# Side-chain requirements of a minibinder against an MqsR family toxin

The target is an MqsR family toxin from a type II toxin-antitoxin system of an unclassified Novosphingobium.

Target sequence: MEKRKAHHDLAAIQSLFANGNGPMTRTAIRSAQAIGYLPSEICEVICELEPKHFVKSATAHNPVNPNCWHDTYIFDDVEIELFIKFAGEDIENIVLTSFKER

Starting binder, 76 residues: MPDYSKQDLFDVVDDLEYIVDAVENGEQPFKPATILQDLDQAKEVLSYWAKKNEGYYSKETLEDLIDEVEEYLASQ

Computed backbone of the complex, before any changes:
Amino acid sequence: MEKRKAHHDLAAIQSLFANGNGPMTRTAIRSAQAIGYLPSEICEVICELEPKHFVKSATAHNPVNPNCWHDTYIFDDVEIELFIKFAGEDIENIVLTSFKER
Amino acid sequence: MPDYSKQDLFDVVDDLEYIVDAVENGEQPFKPATILQDLDQAKEVLSYWAKKNEGYYSKETLEDLIDEVEEYLASQ
């Protein structure tokens, strides 16, 4: 299932990352590191996201879970376009799953 | 070798499926360097989970996705 409205509240997501850390998968951290972003720099970018950067929301299908929503953002950070994705059933279970160059 | 979670396994499957779906629609979703990073990461996650003899996905399924993405890159 897909929609053109963010499922998770962006401000609530940003609160999770505001202190320079936050819930991230190892693969998201590794992908970010490959393009020169430390975990604290990932958090800085997340806190700069705006509604205009939102692309789509979709339910998980690996495995299929109609309650788990993936919110995707595209952010222009000086000379690099970033693909950023959050996954979770609700804000209490959200995690950054993608942080990589588009 | 880092410890990968089940979420990491699901994520690399999602990453490769996203690429394959886009390619099947005639689009390149990411720069080649990003696709290569996704492939390298998927291979490492596959190796980790094969050692644990655990998984929601068969080794064959993730290997097939890796092969499809590699074939795409070779064709570019």
């Amino acid at each position: 299932m897909e929609k053109r409205k963010a499922h998770h509240d962006l401000a609530a997501i940003q609160s999770l990352f505001a202190n320079g850390n936050g819930p991230m998968t190892r693969t998201a951290i590794r992908s970010a590191q490959a393009i020169g972003y430390l975990p604290s720099e990932i958090c800085e970018v997340i806190c700069e996201l705006e509604p205009k950067h939102f692309v789509k929301s979709a339910t998980a299908h690996n495995p299929v879970n109609p309650n788990c929503w993936h919110d995707t953002y595209i952010f222009d950070d000086v000379e690099i376009e970033l693909f950023i994705k959050f996954a979770g059933e609700d804000i209490e279970n959200i995690v950054l799953t993608s942080f990589k160059e588009r | 070798m880092p410890d990968y979670s089940k979420q990491d396994l699901f994520d690399v499957v999602d990453d490769l499926e996203y690429i394959v779906d886009a390619v099947e629609n005639g689009e390149q979703p990411f720069k080649p360097a990003t696709i290569l990073q996704d492939l390298d990461q998927a291979k490492e996650v596959l190796s980790y989970w094969a050692k644990k003899n655990e998984g929601y996905y068969s080794k064959e399924t993730l290997e097939d996705l890796i092969d499809e993405v590699e074939e795409y890159l070779a064709s570019q």

The target site comprises a helical patch (R26, T27, R30, S31, A34), a loop (H61 to P63), strand residues including F83, K100 and E101, and the terminal R102. All structures and outcomes here are computed, and none has been checked by experiment. Each variant is built on and compared with the incumbent, the best design so far. Mutations always refer to the binder.

## D3→S and E44→D

Predicted affinity increases, and this variant becomes the incumbent. Loop residue 3 still hydrogen-bonds to target R26 through its backbone, and the shorter acid in helix 2 keeps the salt bridge to target R30. Binder Y57 loosens from target N62. These contacts do not explain the gain.

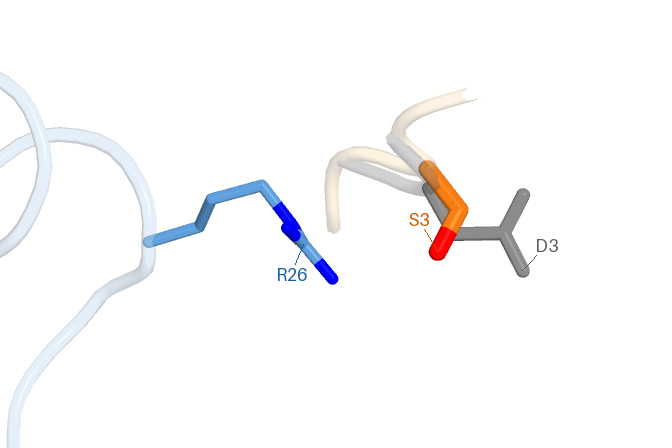
D3→S beside target R26, with the old side chain gray, the new one orange and target residues blue. These views use one predicted model apiece and draw its polar contacts as dashes; the discussion ignores those that don't recur across predictions.

## K31→E and Q41→Y

The modelled interface deteriorates sharply. Charge reversal at loop position 31 removes the salt bridge to target E101. In helix 2, tyrosine loses glutamine's hydrogen bonds to target T27 and S31, touching only R30. Charge repulsion and excess bulk are both plausible causes.

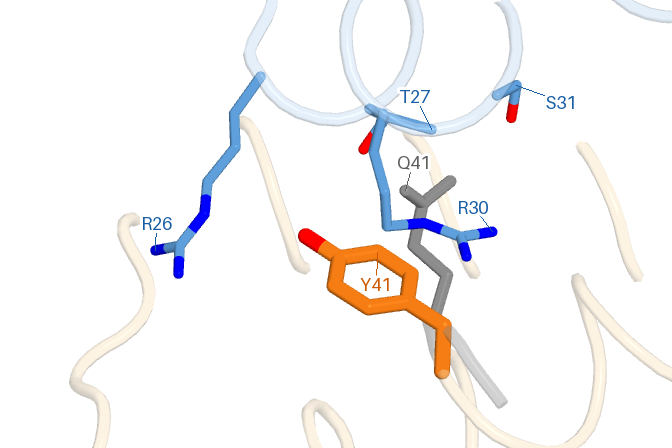
Q41→Y with target R26, T27, R30 and S31.

## S3→R, F10→V, D44→N and Y57→Q

This variant is predicted to bind worse. Arginine keeps the backbone bond to target R26, but neutral asparagine gives up the R30 salt bridge, a likely cost. Valine in helix 1 largely loses phenylalanine's packing against target N62 and P63, while position 57 had little contact to lose.

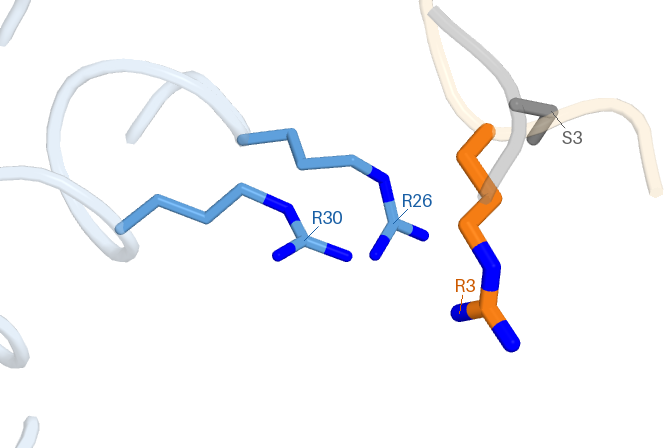
S3→R with target R26 and R30.

## V12→A and Q37→I

Predicted affinity decreases. Alanine in helix 1 loses a marginal contact with target T27, and isoleucine in helix 2 only grazes A34, where glutamine packed. Binder D8 also loses its hydrogen bonds to the backbone of target R26 and T27, suggesting that small changes can unsettle neighbouring contacts.

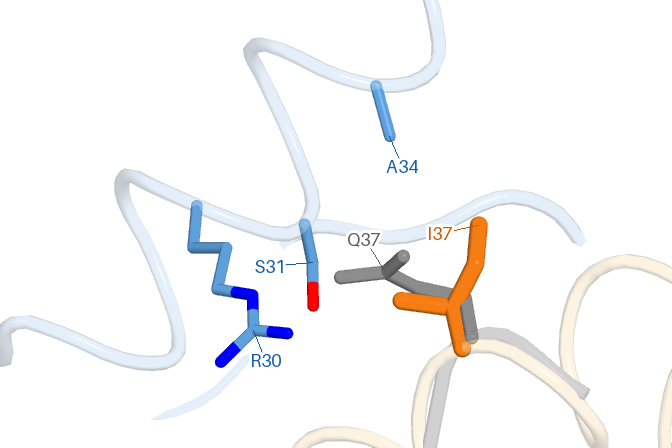
Q37→I with target R30, S31 and A34.

## D14→L, Y18→M, P29→D and Q41→S

The binder shifts to another pose and is predicted to bind far worse. L14 and M18 leave target N62 and F83, respectively, and both meet K56. D29 forms backbone bonds with target H61 and N62, while S41 loses the helical patch. The rearrangement obscures individual effects.

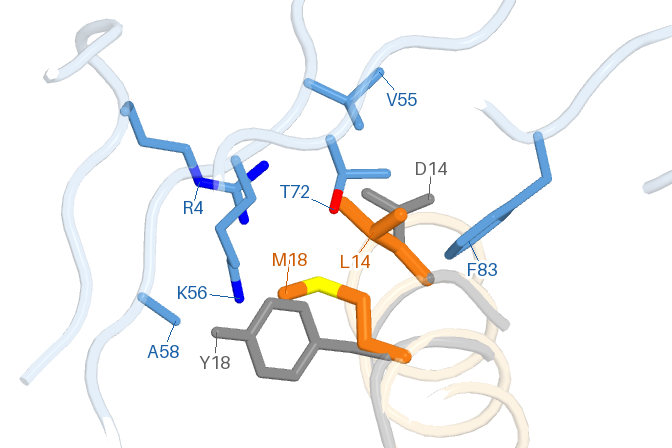
D14→L and Y18→M, with the old binder laid onto the new pose, near target K56 and F83.

## F10→Y, N25→R, Q41→I and Y57→E

The modelled interface improves, and the new incumbent carries all four mutations. Isoleucine replaces glutamine's hydrogen bonding with packing across target T27, R30 and S31. Tyrosine preserves the contacts with target N62 and P63, while R25 and E57 make no lasting contact. A snug nonpolar fit at 41 is a plausible source of the gain, though it is not isolated.

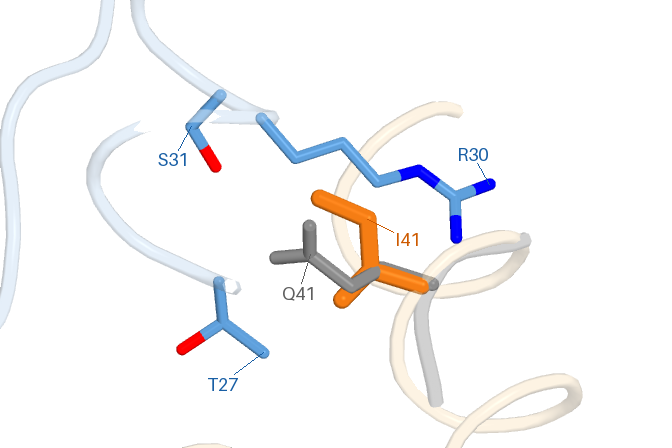
Q41→I with target T27, R30 and S31.

## F30→Y, D38→P, D40→S and D44→V

Predicted affinity decreases steeply, and no reliable binding mode emerges. In the incumbent, F30 lies against target F83, K100 and R102, D38 and D44 pair with K100 and R30, and D40 is peripheral. Removing these acids precludes their salt bridges, and proline may also distort helix 2.

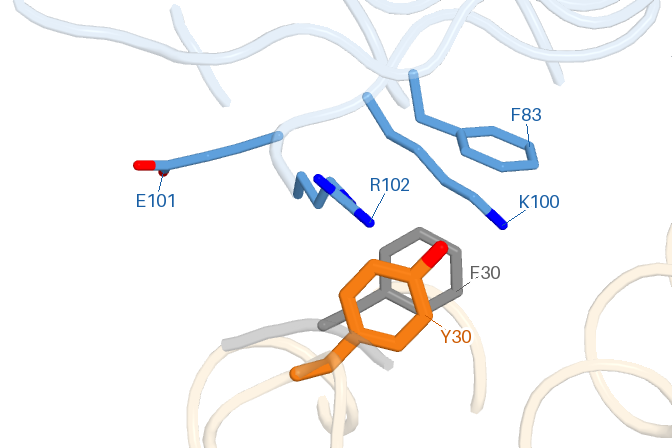
F30→Y laid onto the earlier pose, with target F83, K100, E101 and R102.

## Y10→H and E17→Q

This pair is predicted to bind much worse, with no dependable pose. Both helix 1 residues faced the target loop, Y10 packing against N62 and P63 and E17 hydrogen-bonding to H61 and N62. Why such moderate substitutions cost so much is unclear.

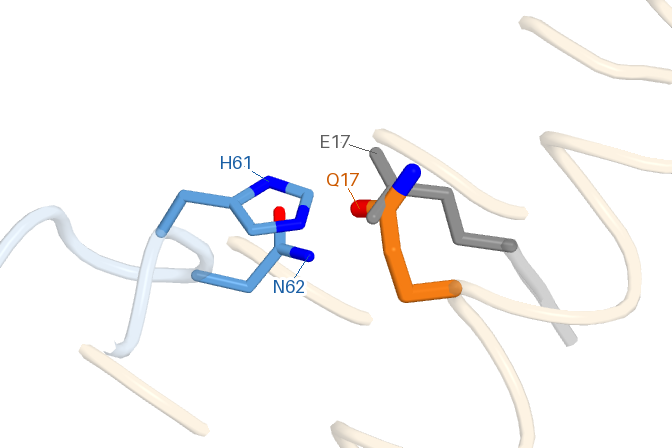
E17→Q laid onto the earlier pose, with target H61 and N62.

## P2→I and Y18→E

The modelled interface deteriorates, although position 2 still touches target R26 and position 18 still touches F83. A carboxylate may be a poor neighbour for that nonpolar ring, or losing proline may loosen the binder's N-terminal loop.

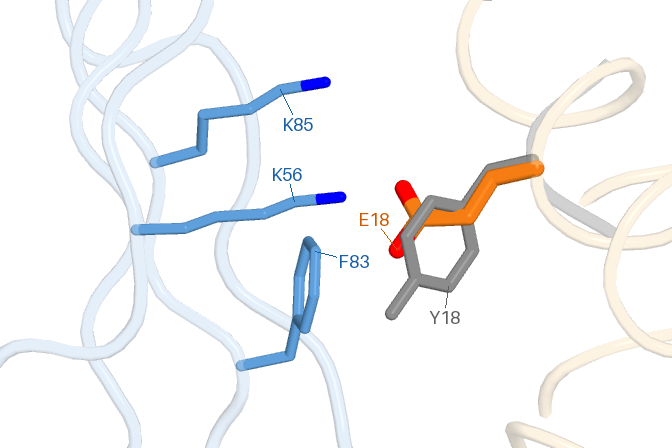
Y18→E with target K56, F83 and K85.

## S3→W and Y18→M

Predicted affinity is essentially unchanged, and the incumbent stays. Methionine takes over the packing against target F83, so an aromatic ring seems unnecessary here. W3 loses the backbone bond to target R26 and binder P2 loses its packing there, suggesting that both contacts are dispensable.

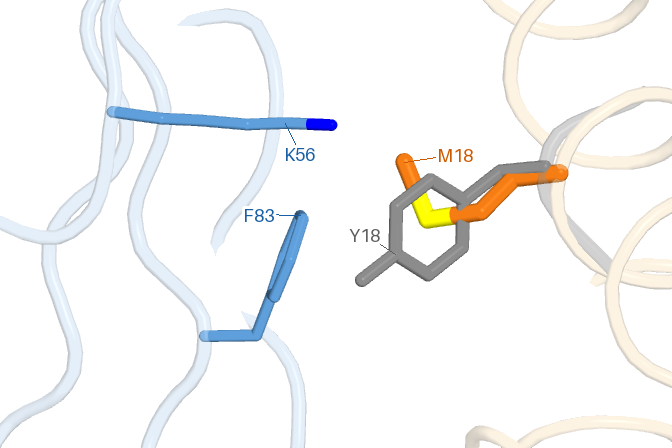
Y18→M with target K56 and F83.

## Y10→D, E17→S, Y18→H and S47→A

This variant is predicted to bind about as well and is not retained. D10 touches only target P63, S17 loses the hydrogen bonds to H61 and N62, H18 leaves F83, and position 47 remains out of contact. Binder D15 also loses its salt bridge to target K100. These helix 1 contacts appear expendable, although added packing of binder D44 against target R30 may compensate.

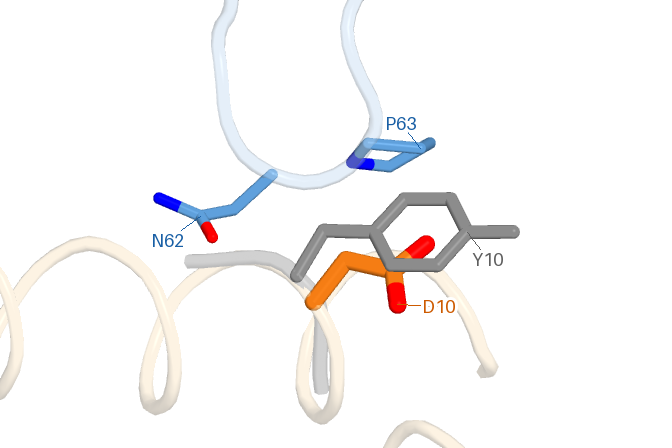
Y10→D with target N62 and P63.

## Y4→F and V45→A

Predicted affinity decreases. Without its hydroxyl, loop residue 4 cannot hydrogen-bond to target R30, and its packing against R26 and T27 fades. A45 loses a faint contact with T27, and binder D8 again loses its bonds to the target backbone. The hydroxyl may help hold this region together.

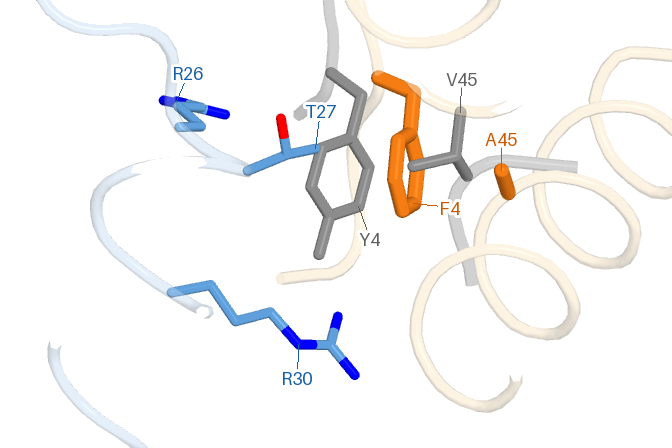
Y4→F and V45→A with target R26, T27 and R30.

## F30→I and D40→F

The modelled interface deteriorates markedly. Isoleucine retains contact with target R102 but no longer reaches F83 or K100, whereas position 40 skims R30 as before. The likelier cause is loss of the ring, which can cover both an aromatic neighbour and the aliphatic stems of basic residues.

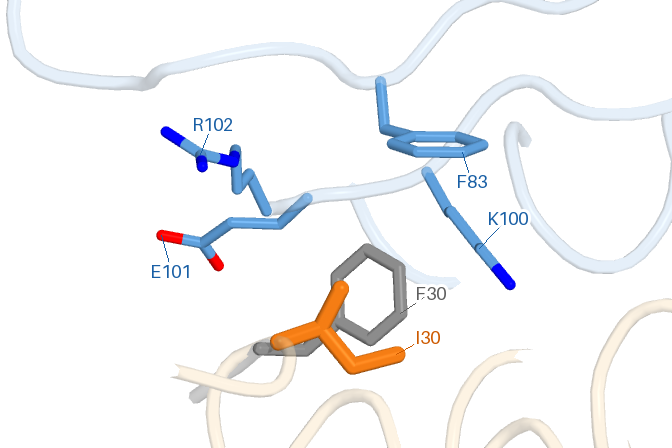
F30→I with target F83, K100, E101 and R102.

## Y4→L, Y10→L, D14→S and F30→W

This combination is predicted to bind far worse. Tryptophan keeps phenylalanine's partners, and S14 gains a hydrogen bond to target K85. However, L4 loses target T27 and R30, and L10 scarcely touches N62 and P63. The cost may come from the lost tyrosines or from an oversized ring at 30.

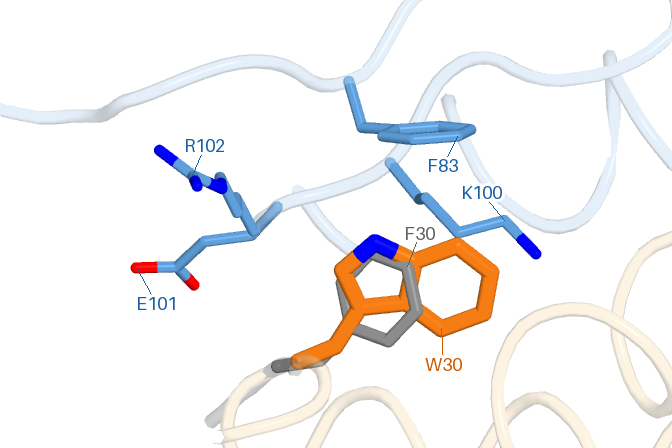
F30→W with target F83, K100, E101 and R102.

## Q7→H, V13→R, D14→N and F30→V

Predicted affinity falls substantially. In helix 1, H7 remains peripheral, while R13 and N14 gain hydrogen bonds to target N62. Valine at 30, like isoleucine, holds only target R102. The new polar contacts apparently cannot replace packing against F83 and K100.

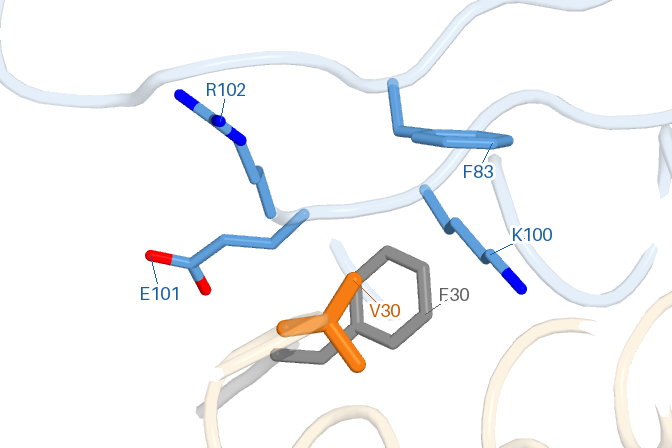
F30→V with target F83, K100, E101 and R102.

## D8→I, Y10→S, F30→Q and K31→N

The modelled interface deteriorates severely, leaving no credible pose. Isoleucine cannot make D8's hydrogen bonds to target R26 and T27, S10 and Q30 lack their predecessors' rings, and asparagine cannot form K31's salt bridge to target E101. Weakening several regions at once probably explains the loss.

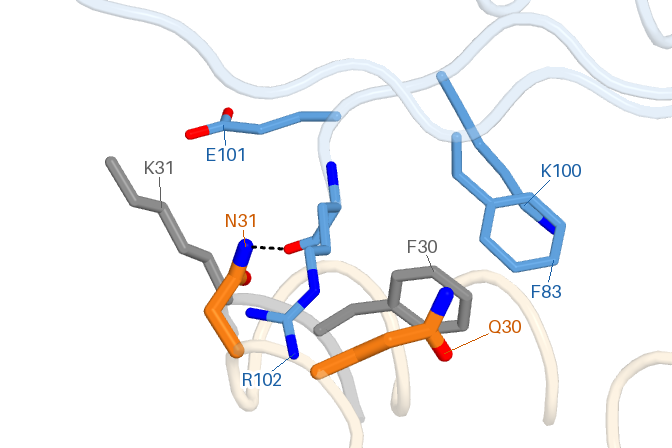
F30→Q and K31→N laid onto the earlier pose, with target F83, K100, E101 and R102.

## The final design and the target's preferences

The best design carries D3→S, F10→Y, N25→R, Q41→I, E44→D and Y57→E. It is predicted to bind better than the starting binder, with a confidently modelled interface.

Final sequence: MPSYSKQDLYDVVDDLEYIVDAVERGEQPFKPATILQDLDIAKDVLSYWAKKNEGYESKETLEDLIDEVEEYLASQ

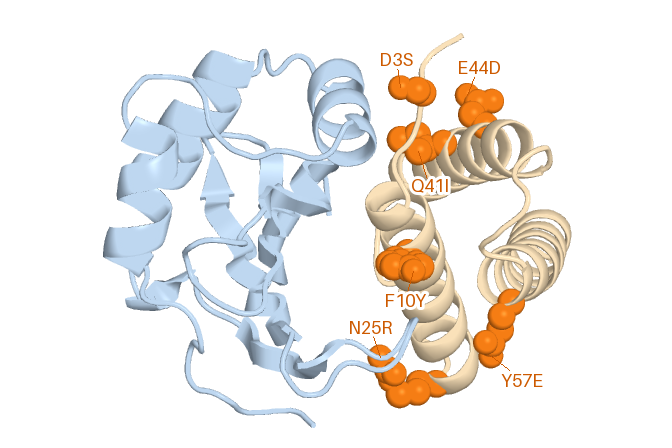
The final complex, with the target pale blue, the binder pale orange and side chains that differ from the start as orange spheres.

The predictions favor a binder anchored in two regions, though no mutation was tested alone. At the target's helical patch, they favor tyrosine at binder position 4 to hydrogen-bond to R30, aspartate at 8 to engage R26 and T27, isoleucine at 41 to pack across T27, R30 and S31, and an acid at 44 to pair with R30.

Near the target's C-terminus, they favor phenylalanine at binder position 30 against F83, K100 and R102, lysine at 31 opposite E101, and probably aspartate at 38 opposite K100. Every variant that replaces F30 is predicted to bind far worse.

Binder positions 3, 10, 17 and 18 tolerate some substitutions, depending on the accompanying mutations. The predictions argue against small branched residues at 30, loss of charge at 31 or 44, tyrosine or serine at 41, and proline within helix 2.